An asparagine in a loop of the target, an HTH LytTR-type domain-containing protein from Eubacteriales, lies where two binding loops of the starting nanobody, CDR1 and CDR3, meet. Around it, hydrophobic side chains mingle with glutamates and lysines.

Target sequence: MKITIELDENLPDDEIRIHCRRMTEELQKIQEAFASGHMETKRLVLYQGDLECYVDVLDILFFETEGTIVQVHTRDEIYETKQRLYELEEILPNQFLRVSKSTIANVAEIYSLQKSNLSTTSCAAFRNSHKQIFVSRHYSRVLKEKLVEMRMR

Starting nanobody: QVQLVETGGGLVQPGGSLRLSCTASGFTVIFYEMHWVRQAPGKGLEWLSSISKFEGKTSYADSVKGRFTISRDNAKNTLYLQMNSLQPDDTAVYFCARAERGLYYATILYWGQGTQVTVSS

Backbone model:
């Protein structure tokens, strides 16, 4: 594999161009490594009252509706957003999953999933936090599938 | 390990139809935006169609709109491309692909090995 770096001060942004005869498994791993690093650095604009906060999306544990407002939880803070849950589902990284009518959770941060003694509701706990969310029966199977998928990565 | 396997290609006469299948393993297709892309002999990649995660909203390139239909069967973890009214310039290797979503962005990370479609008399 030949690697070259060309300097062009006229580029609007830096770019990586891969010339290949066919997509191979090795090239897929290289592409994945670059994409993962790029995705992990993004921030979401959230609010605490009039304060505009720039929060790393990977620090968010869950989004939860409360009345007409969507609350956004990190380990130590609560923020607000005017975006609806359905809008958030369209823009969030793949590790975020709707787990009820009112909640989107960061599945990568889920530490445990415990079934209720009534067998119809699950409780998800987050790593290094006392915060918990409830997962409805409708979403429980989908959440388990996602947890298995993420552990296999 | 993420794996995508395309099947259903072959030789077909102009005006004919084919249905391509893409069987996914190592992930669940409903969680991802899925795509069909093709590469004609001696040409670059051409994006054809996508289906969004969960809701299944579809999009098509102008070159195939009205002739091709993307769909999925979540129980079989399989993506489909129904191709109708095929013409010789549809001859290509067809790939299914999985996008990875970051904040506000999606990028295609995983590709199948492709299936050959040849449209000829």
């Amino acid at each position: 594999m030949k690697i070259t770096i060309e300097l062009d001060e006229n580029l609007p942004d830096d770019e990586i161009r891969i010339h290949c005869r066919r997509m191979t498994e090795e090239l897929q791993k290289i592409q994945e490594a670059f994409a993962s690093g790029h995705m992990e650095t993004k921030r979401l604009v959230l609010y605490q009252g009039d304060l505009e906060c720039y929060v790393d999306v990977l620090d968010i544990l869950f989004f939860e509706t409360e009345g007409t407002i969507v609350q956004v939880h990190t380990r130590d803070e609560i923020y607000e957003t005017k975006q609806r849950l359905y809008e958030l589902e369209e823009i969030l990284p793949n590790q975020f999953l709707r787990v009820s009518k009112s909640t989107i959770a960061n599945v990568a941060e889920i530490y445990s999933l415990q079934k209720s003694n009534l067998s119809t509701t699950s409780c998800a706990a987050f790593r290094n936090s006392h915060k918990q969310i409830f997962v409805s029966r409708h979403y429980s199977r989908v959440l388990k599938e996602k947890l298995v998928e993420m552990r296999m990565r | 390990q993420v794996q995508l396997v395309e099947t259903g290609g072959g030789l077909v006469q102009p005006g004919g139809s084919l249905r391509l299948s893409c069987t996914a393993s190592g992930f669940t297709v409903i969680f991802y935006e899925m795509h069909w892309v093709r590469q004609a002999p001696g040409k670059g990649l051409e994006w054809l169609s996508s289906i969004s995660k969960f809701e299944g909203k579809t999009s098509y390139a102008d070159s195939v709109k009205g002739r091709f239909t993307i769909s999925r069967d979540n129980a079989k973890n399989t993506l489909y491309l129904q191709m109708n009214s095929l013409q010789p310039d549809d001859t290509a290797v067809y790939f299914c692909a999985r996008a990875e979503r970051g904040l506000y962005y999606a990028t295609i990370l995983y590709w199948g090995q492709g299936t050959q479609v040849t449209v000829s008399s």

Nothing here is measured: all structures and effects on binding are computed. Residues are numbered sequentially along each chain, not by an antibody scheme. Each variant is built on the best design so far and compared with it.

Problem: What does tyrosine in place of Leu109, in the binder's CDR3, do?

Solution: It is predicted to destabilize the complex and is set aside. Leucine rests against Gln31, Glu32 and Ala35 on a target helix, whereas the variant cannot be placed reliably. The aromatic ring may be too bulky for that spot.

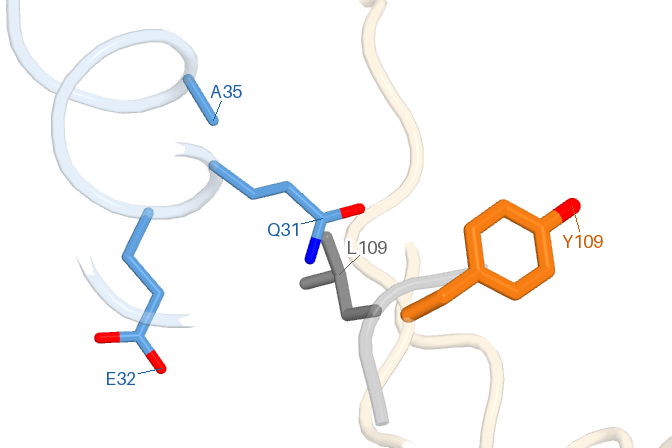
Tyrosine in place of Leu109 near target Gln31, Glu32 and Ala35, with the old side chain gray, the new one orange and target residues blue. These views use one predicted model apiece and draw its polar contacts as dashes; only those that persist from model to model count as bonds in the text.

Problem: How does the binder fare with leucine in place of Glu100 in CDR3?

Solution: This change is predicted to destabilize the complex greatly, so it is dropped. Glutamate lies against target Met39 and forms a salt bridge with target Arg153. With leucine, no dependable binding arrangement emerges, perhaps because this position needs an acidic side chain.

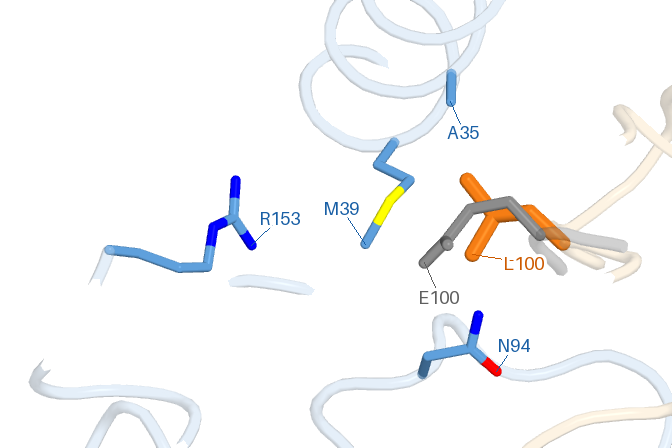
Leucine in place of Glu100, with target Met39, Asn94 and Arg153.

Problem: What happens with threonine in place of Leu109 in CDR3?

Solution: Predicted stability is about the same, and leucine stays. The smaller threonine makes no lasting contact with the target helix. Elsewhere, binder Tyr104 gains target Thr41, while binder Phe27 and Tyr105 lose target Glu149 and Lys42, respectively. Leucine's packing appears dispensable.

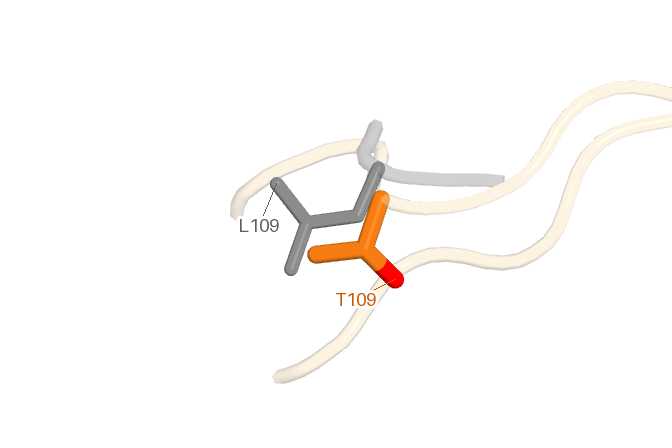
Threonine in place of Leu109, with the old binder laid onto the new pose and no target residue close enough to draw.

Problem: Does serine in place of Thr107, also in CDR3, matter?

Solution: It is predicted to destabilize the complex severely and is not kept. Threonine only grazes target Gln31 and Ala35, yet removing its methyl group leaves the binder's placement uncertain. Such light contacts do not explain so large an effect.

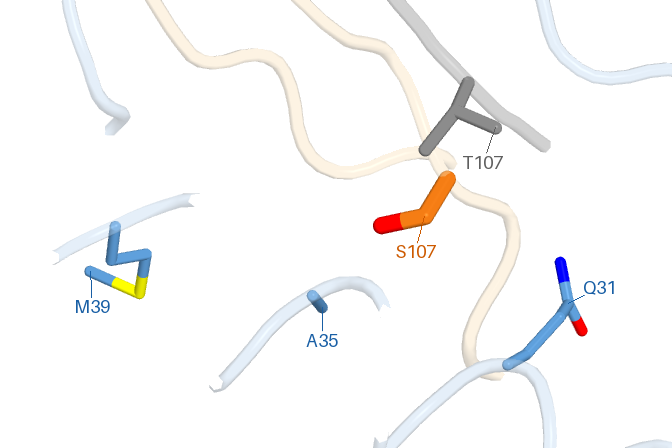
Serine in place of Thr107, beside target Gln31, Ala35 and Met39.

Problem: What about glutamine in place of Thr107?

Solution: The modelled complex is about as stable as before, so threonine remains. Glutamine finds no steady partner. Binder Leu103 and Tyr104 pick up target Thr41 and Leu44, respectively, while binder Phe27, Tyr105 and Leu109 each lose a contact. These shifts may offset one another.

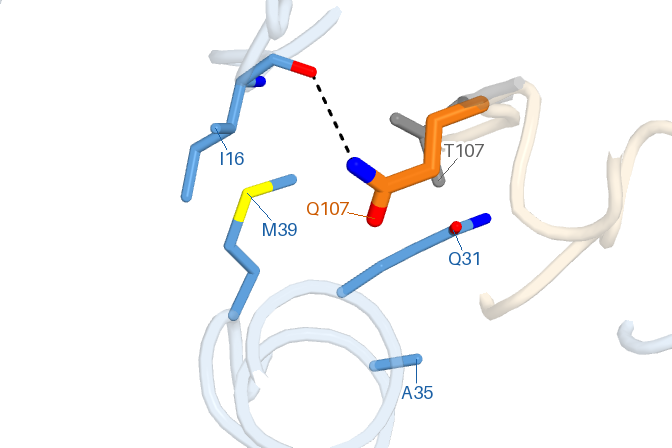
Glutamine in place of Thr107, with target Ile16, Gln31, Ala35 and Met39.

Problem: What follows from aspartate in place of Tyr32 in the binder's CDR1?

Solution: A large destabilization is predicted, and tyrosine stays. Tyrosine packs against target Asn94 and Glu149 and hydrogen-bonds to target Lys146 and Glu149. The variant has no trustworthy pose. Aspartate is probably too short to replace those contacts, and its charge may repel Glu149.

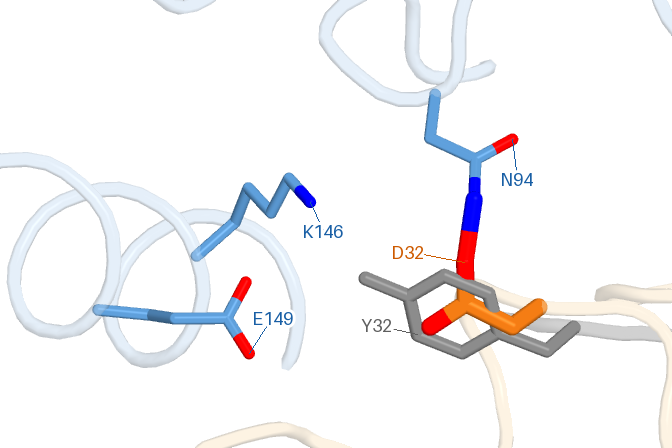
Aspartate in place of Tyr32, near target Asn94, Lys146 and Glu149.

Problem: How does glutamine in place of Leu103, in the middle of CDR3, affect the complex?

Solution: It is predicted to destabilize the complex greatly and is discarded. Leucine nestles among the target's Lys42, Arg43, Leu44, Val57, Ile91, Leu92 and Pro93. With glutamine, the binder's position becomes unclear. A polar amide probably gives up water in this largely hydrophobic patch without finding hydrogen bonds in return.

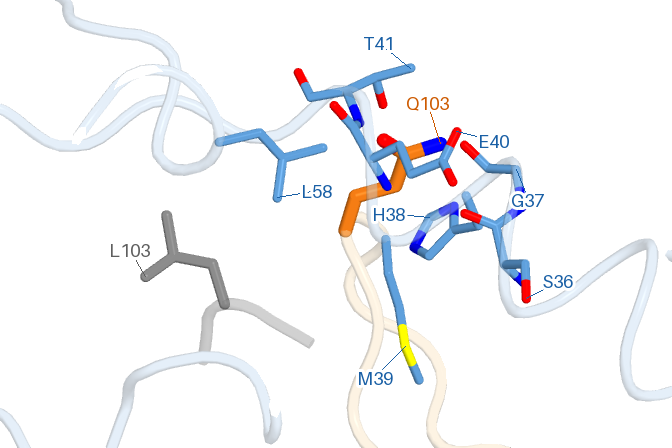
Glutamine in place of Leu103, laid onto the earlier design's pose, with target Ser36 through Thr41 and Leu58.

Problem: What is the effect of lysine in place of Tyr32 in CDR1?

Solution: Lysine is predicted to destabilize the complex sharply, so tyrosine is retained. A positive charge could in principle pair with target Glu149, but no convincing bound structure results. Since both charges fare badly, tyrosine's combination of ring packing and hydrogen bonding seems to be what counts.

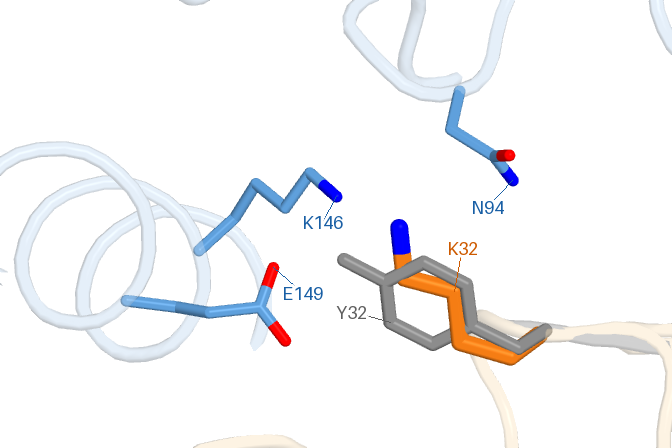
Lysine in place of Tyr32, laid onto the earlier design's pose, with target Asn94, Lys146 and Glu149.

Problem: What does aspartate in place of Glu100 do in CDR3?

Solution: It is predicted to stabilize the complex, and this variant becomes the best design so far. One methylene shorter, aspartate gives up target Met39 and the salt bridge to target Arg153, and only brushes target Asn94. Binder Phe27 also loses target Glu149. These contacts do not explain the gain, though they suggest the salt bridge is unnecessary.

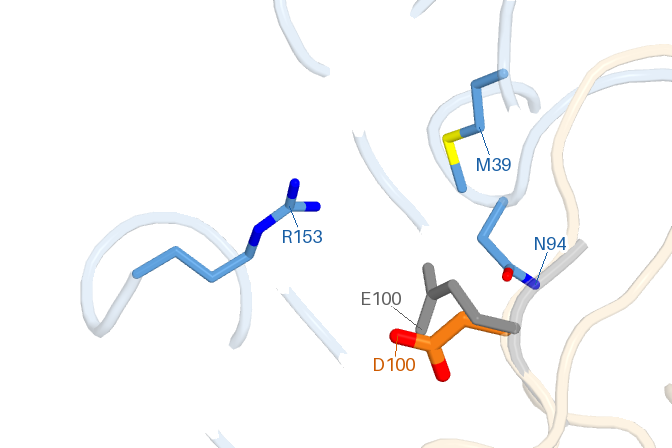
Aspartate in place of Glu100, with target Met39, Asn94 and Arg153.

Problem: With Asp100 carried forward, how does phenylalanine in place of Tyr110, at the end of CDR3, fare?

Solution: The prediction is a greatly destabilized complex, so tyrosine stays. In the best design so far it makes only glancing contact with target Glu32, yet without its hydroxyl the binder cannot be positioned with confidence. A polar group may matter beside that glutamate, but the contacts leave the cause open.

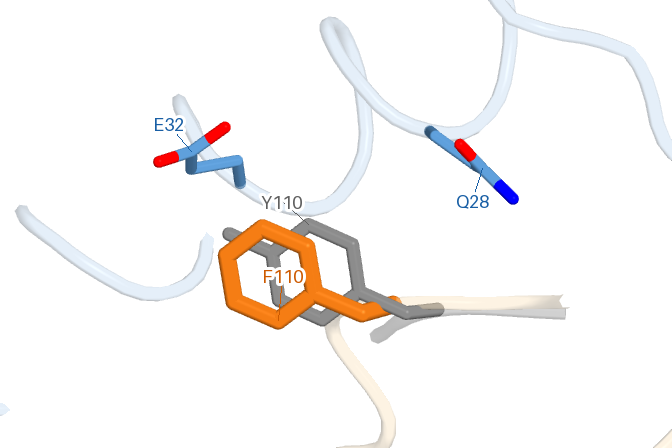
Phenylalanine in place of Tyr110, near target Gln28 and Glu32.

Problem: What comes of phenylalanine in place of Thr28 in the binder's CDR1?

Solution: The change is predicted to stabilize the complex and is carried forward. Threonine offers only a backbone hydrogen bond to target Glu149. Phenylalanine keeps that bond and adds packing against target Val148, Glu149 and Met152, while binder Phe27 regains Glu149. Covering this hydrophobic stretch of helix probably supplies the gain.

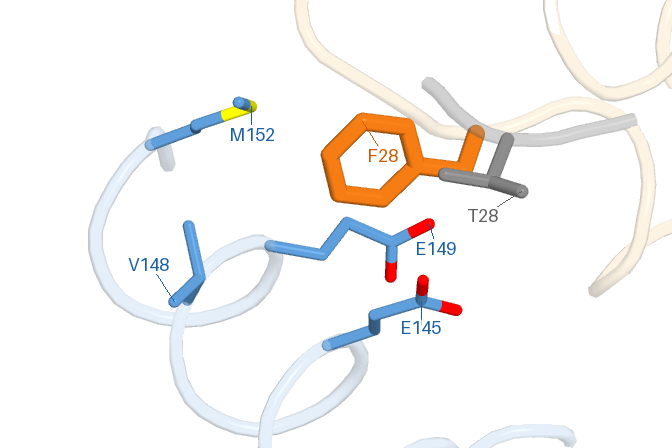
Phenylalanine in place of Thr28, with target Glu145, Val148, Glu149 and Met152.

Problem: How does the complex respond to arginine in place of Phe31 in CDR1?

Solution: Arginine is predicted to destabilize it severely and is dropped. Phenylalanine lies against target Val142, Glu145, Lys146 and Glu149, with a backbone hydrogen bond to target Asn94. The variant yields no reliable pose. Despite their charges, the target's long side chains probably present a carbon surface better suited to a nonpolar ring.

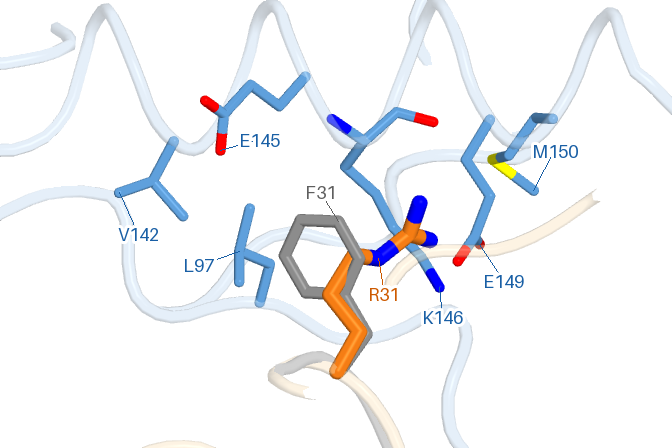
Arginine in place of Phe31, laid onto the earlier design's pose, with target Leu97, Val142, Glu145, Lys146 and Glu149.

Problem: What about arginine in place of Asp100 in CDR3?

Solution: This is predicted to destabilize the complex greatly, and aspartate remains. A short acid lightly touching target Asn94 becomes a long base, and the binding geometry is left unresolved. Together with leucine's result, this suggests a preference for negative charge, although size may also contribute.

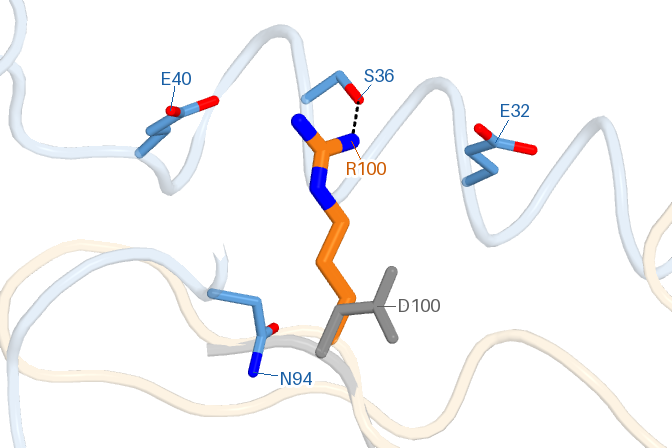
Arginine in place of Asp100, with target Glu32, Ser36, Glu40 and Asn94.

Problem: What happens with tyrosine in place of Phe31 in CDR1?

Solution: A large destabilization is predicted, so phenylalanine stays. Just a hydroxyl is added to the ring that meets target Val142 and its helical neighbours, yet no well-defined complex results. The site may lack room or a partner for a polar tip, which would also fit arginine's result.

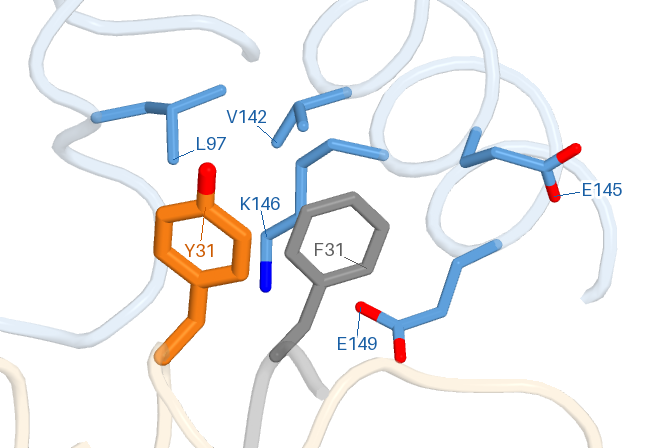
Tyrosine in place of Phe31, among target Leu97, Val142, Glu145, Lys146 and Glu149.

Problem: What does leucine in place of Phe54, in the binder's CDR2, do?

Solution: It is predicted to stabilize the complex and is kept. Both side chains rest on target Leu97. Binder Tyr110 gains packing against target Glu32, while binder Phe31, Leu103 and Tyr104 lose target Glu149, Arg43 and Leu44, respectively. The smaller hydrophobic group may let the binder settle better, though the contacts give no clear reason.

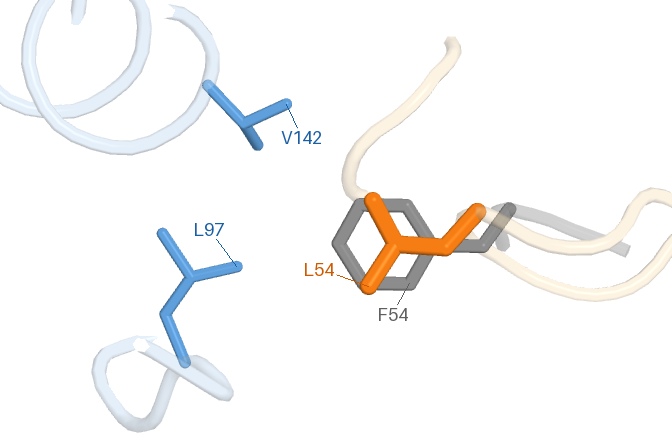
Leucine in place of Phe54, beside target Leu97 and Val142.

The best design overall combines Phe28, Leu54 and Asp100, and is predicted to form a far more stable complex than the starting nanobody.

Final sequence: QVQLVETGGGLVQPGGSLRLSCTASGFFVIFYEMHWVRQAPGKGLEWLSSISKLEGKTSYADSVKGRFTISRDNAKNTLYLQMNSLQPDDTAVYFCARADRGLYYATILYWGQGTQVTVSS

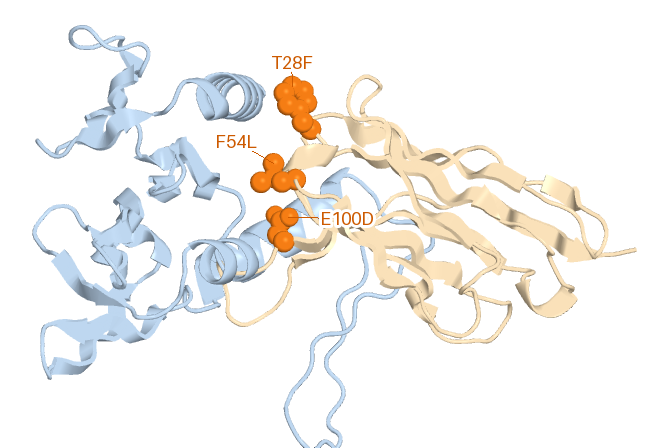
The whole final complex, with the target pale blue, the binder pale orange and the changed side chains Phe28, Leu54 and Asp100 as orange spheres.

What, then, does this target want from a binder? The predictions favor aromatic CDR1 side chains along the target helix from Val142 to Met152: phenylalanine at binder positions 28 and 31, and a hydrogen-bonding tyrosine at 32. In CDR2, they favor leucine over phenylalanine at 54, against target Leu97.

In CDR3, they favor a short acid at 100, hydrophobic leucine at 103 and tyrosine at 110. In the final model, binder Asp100 hydrogen-bonds to target Asn94, binder Leu103 lies against target Thr41, Leu58 and Pro93, and binder Tyr110 hydrogen-bonds to target Glu32. Glutamine at 107 and threonine at 109 are each tolerated in the starting nanobody.

The predictions argue against a polar tip at binder position 31, a charge at 32, leucine or arginine at 100, glutamine at 103, serine at 107, tyrosine at 109 and loss of the hydroxyl at 110.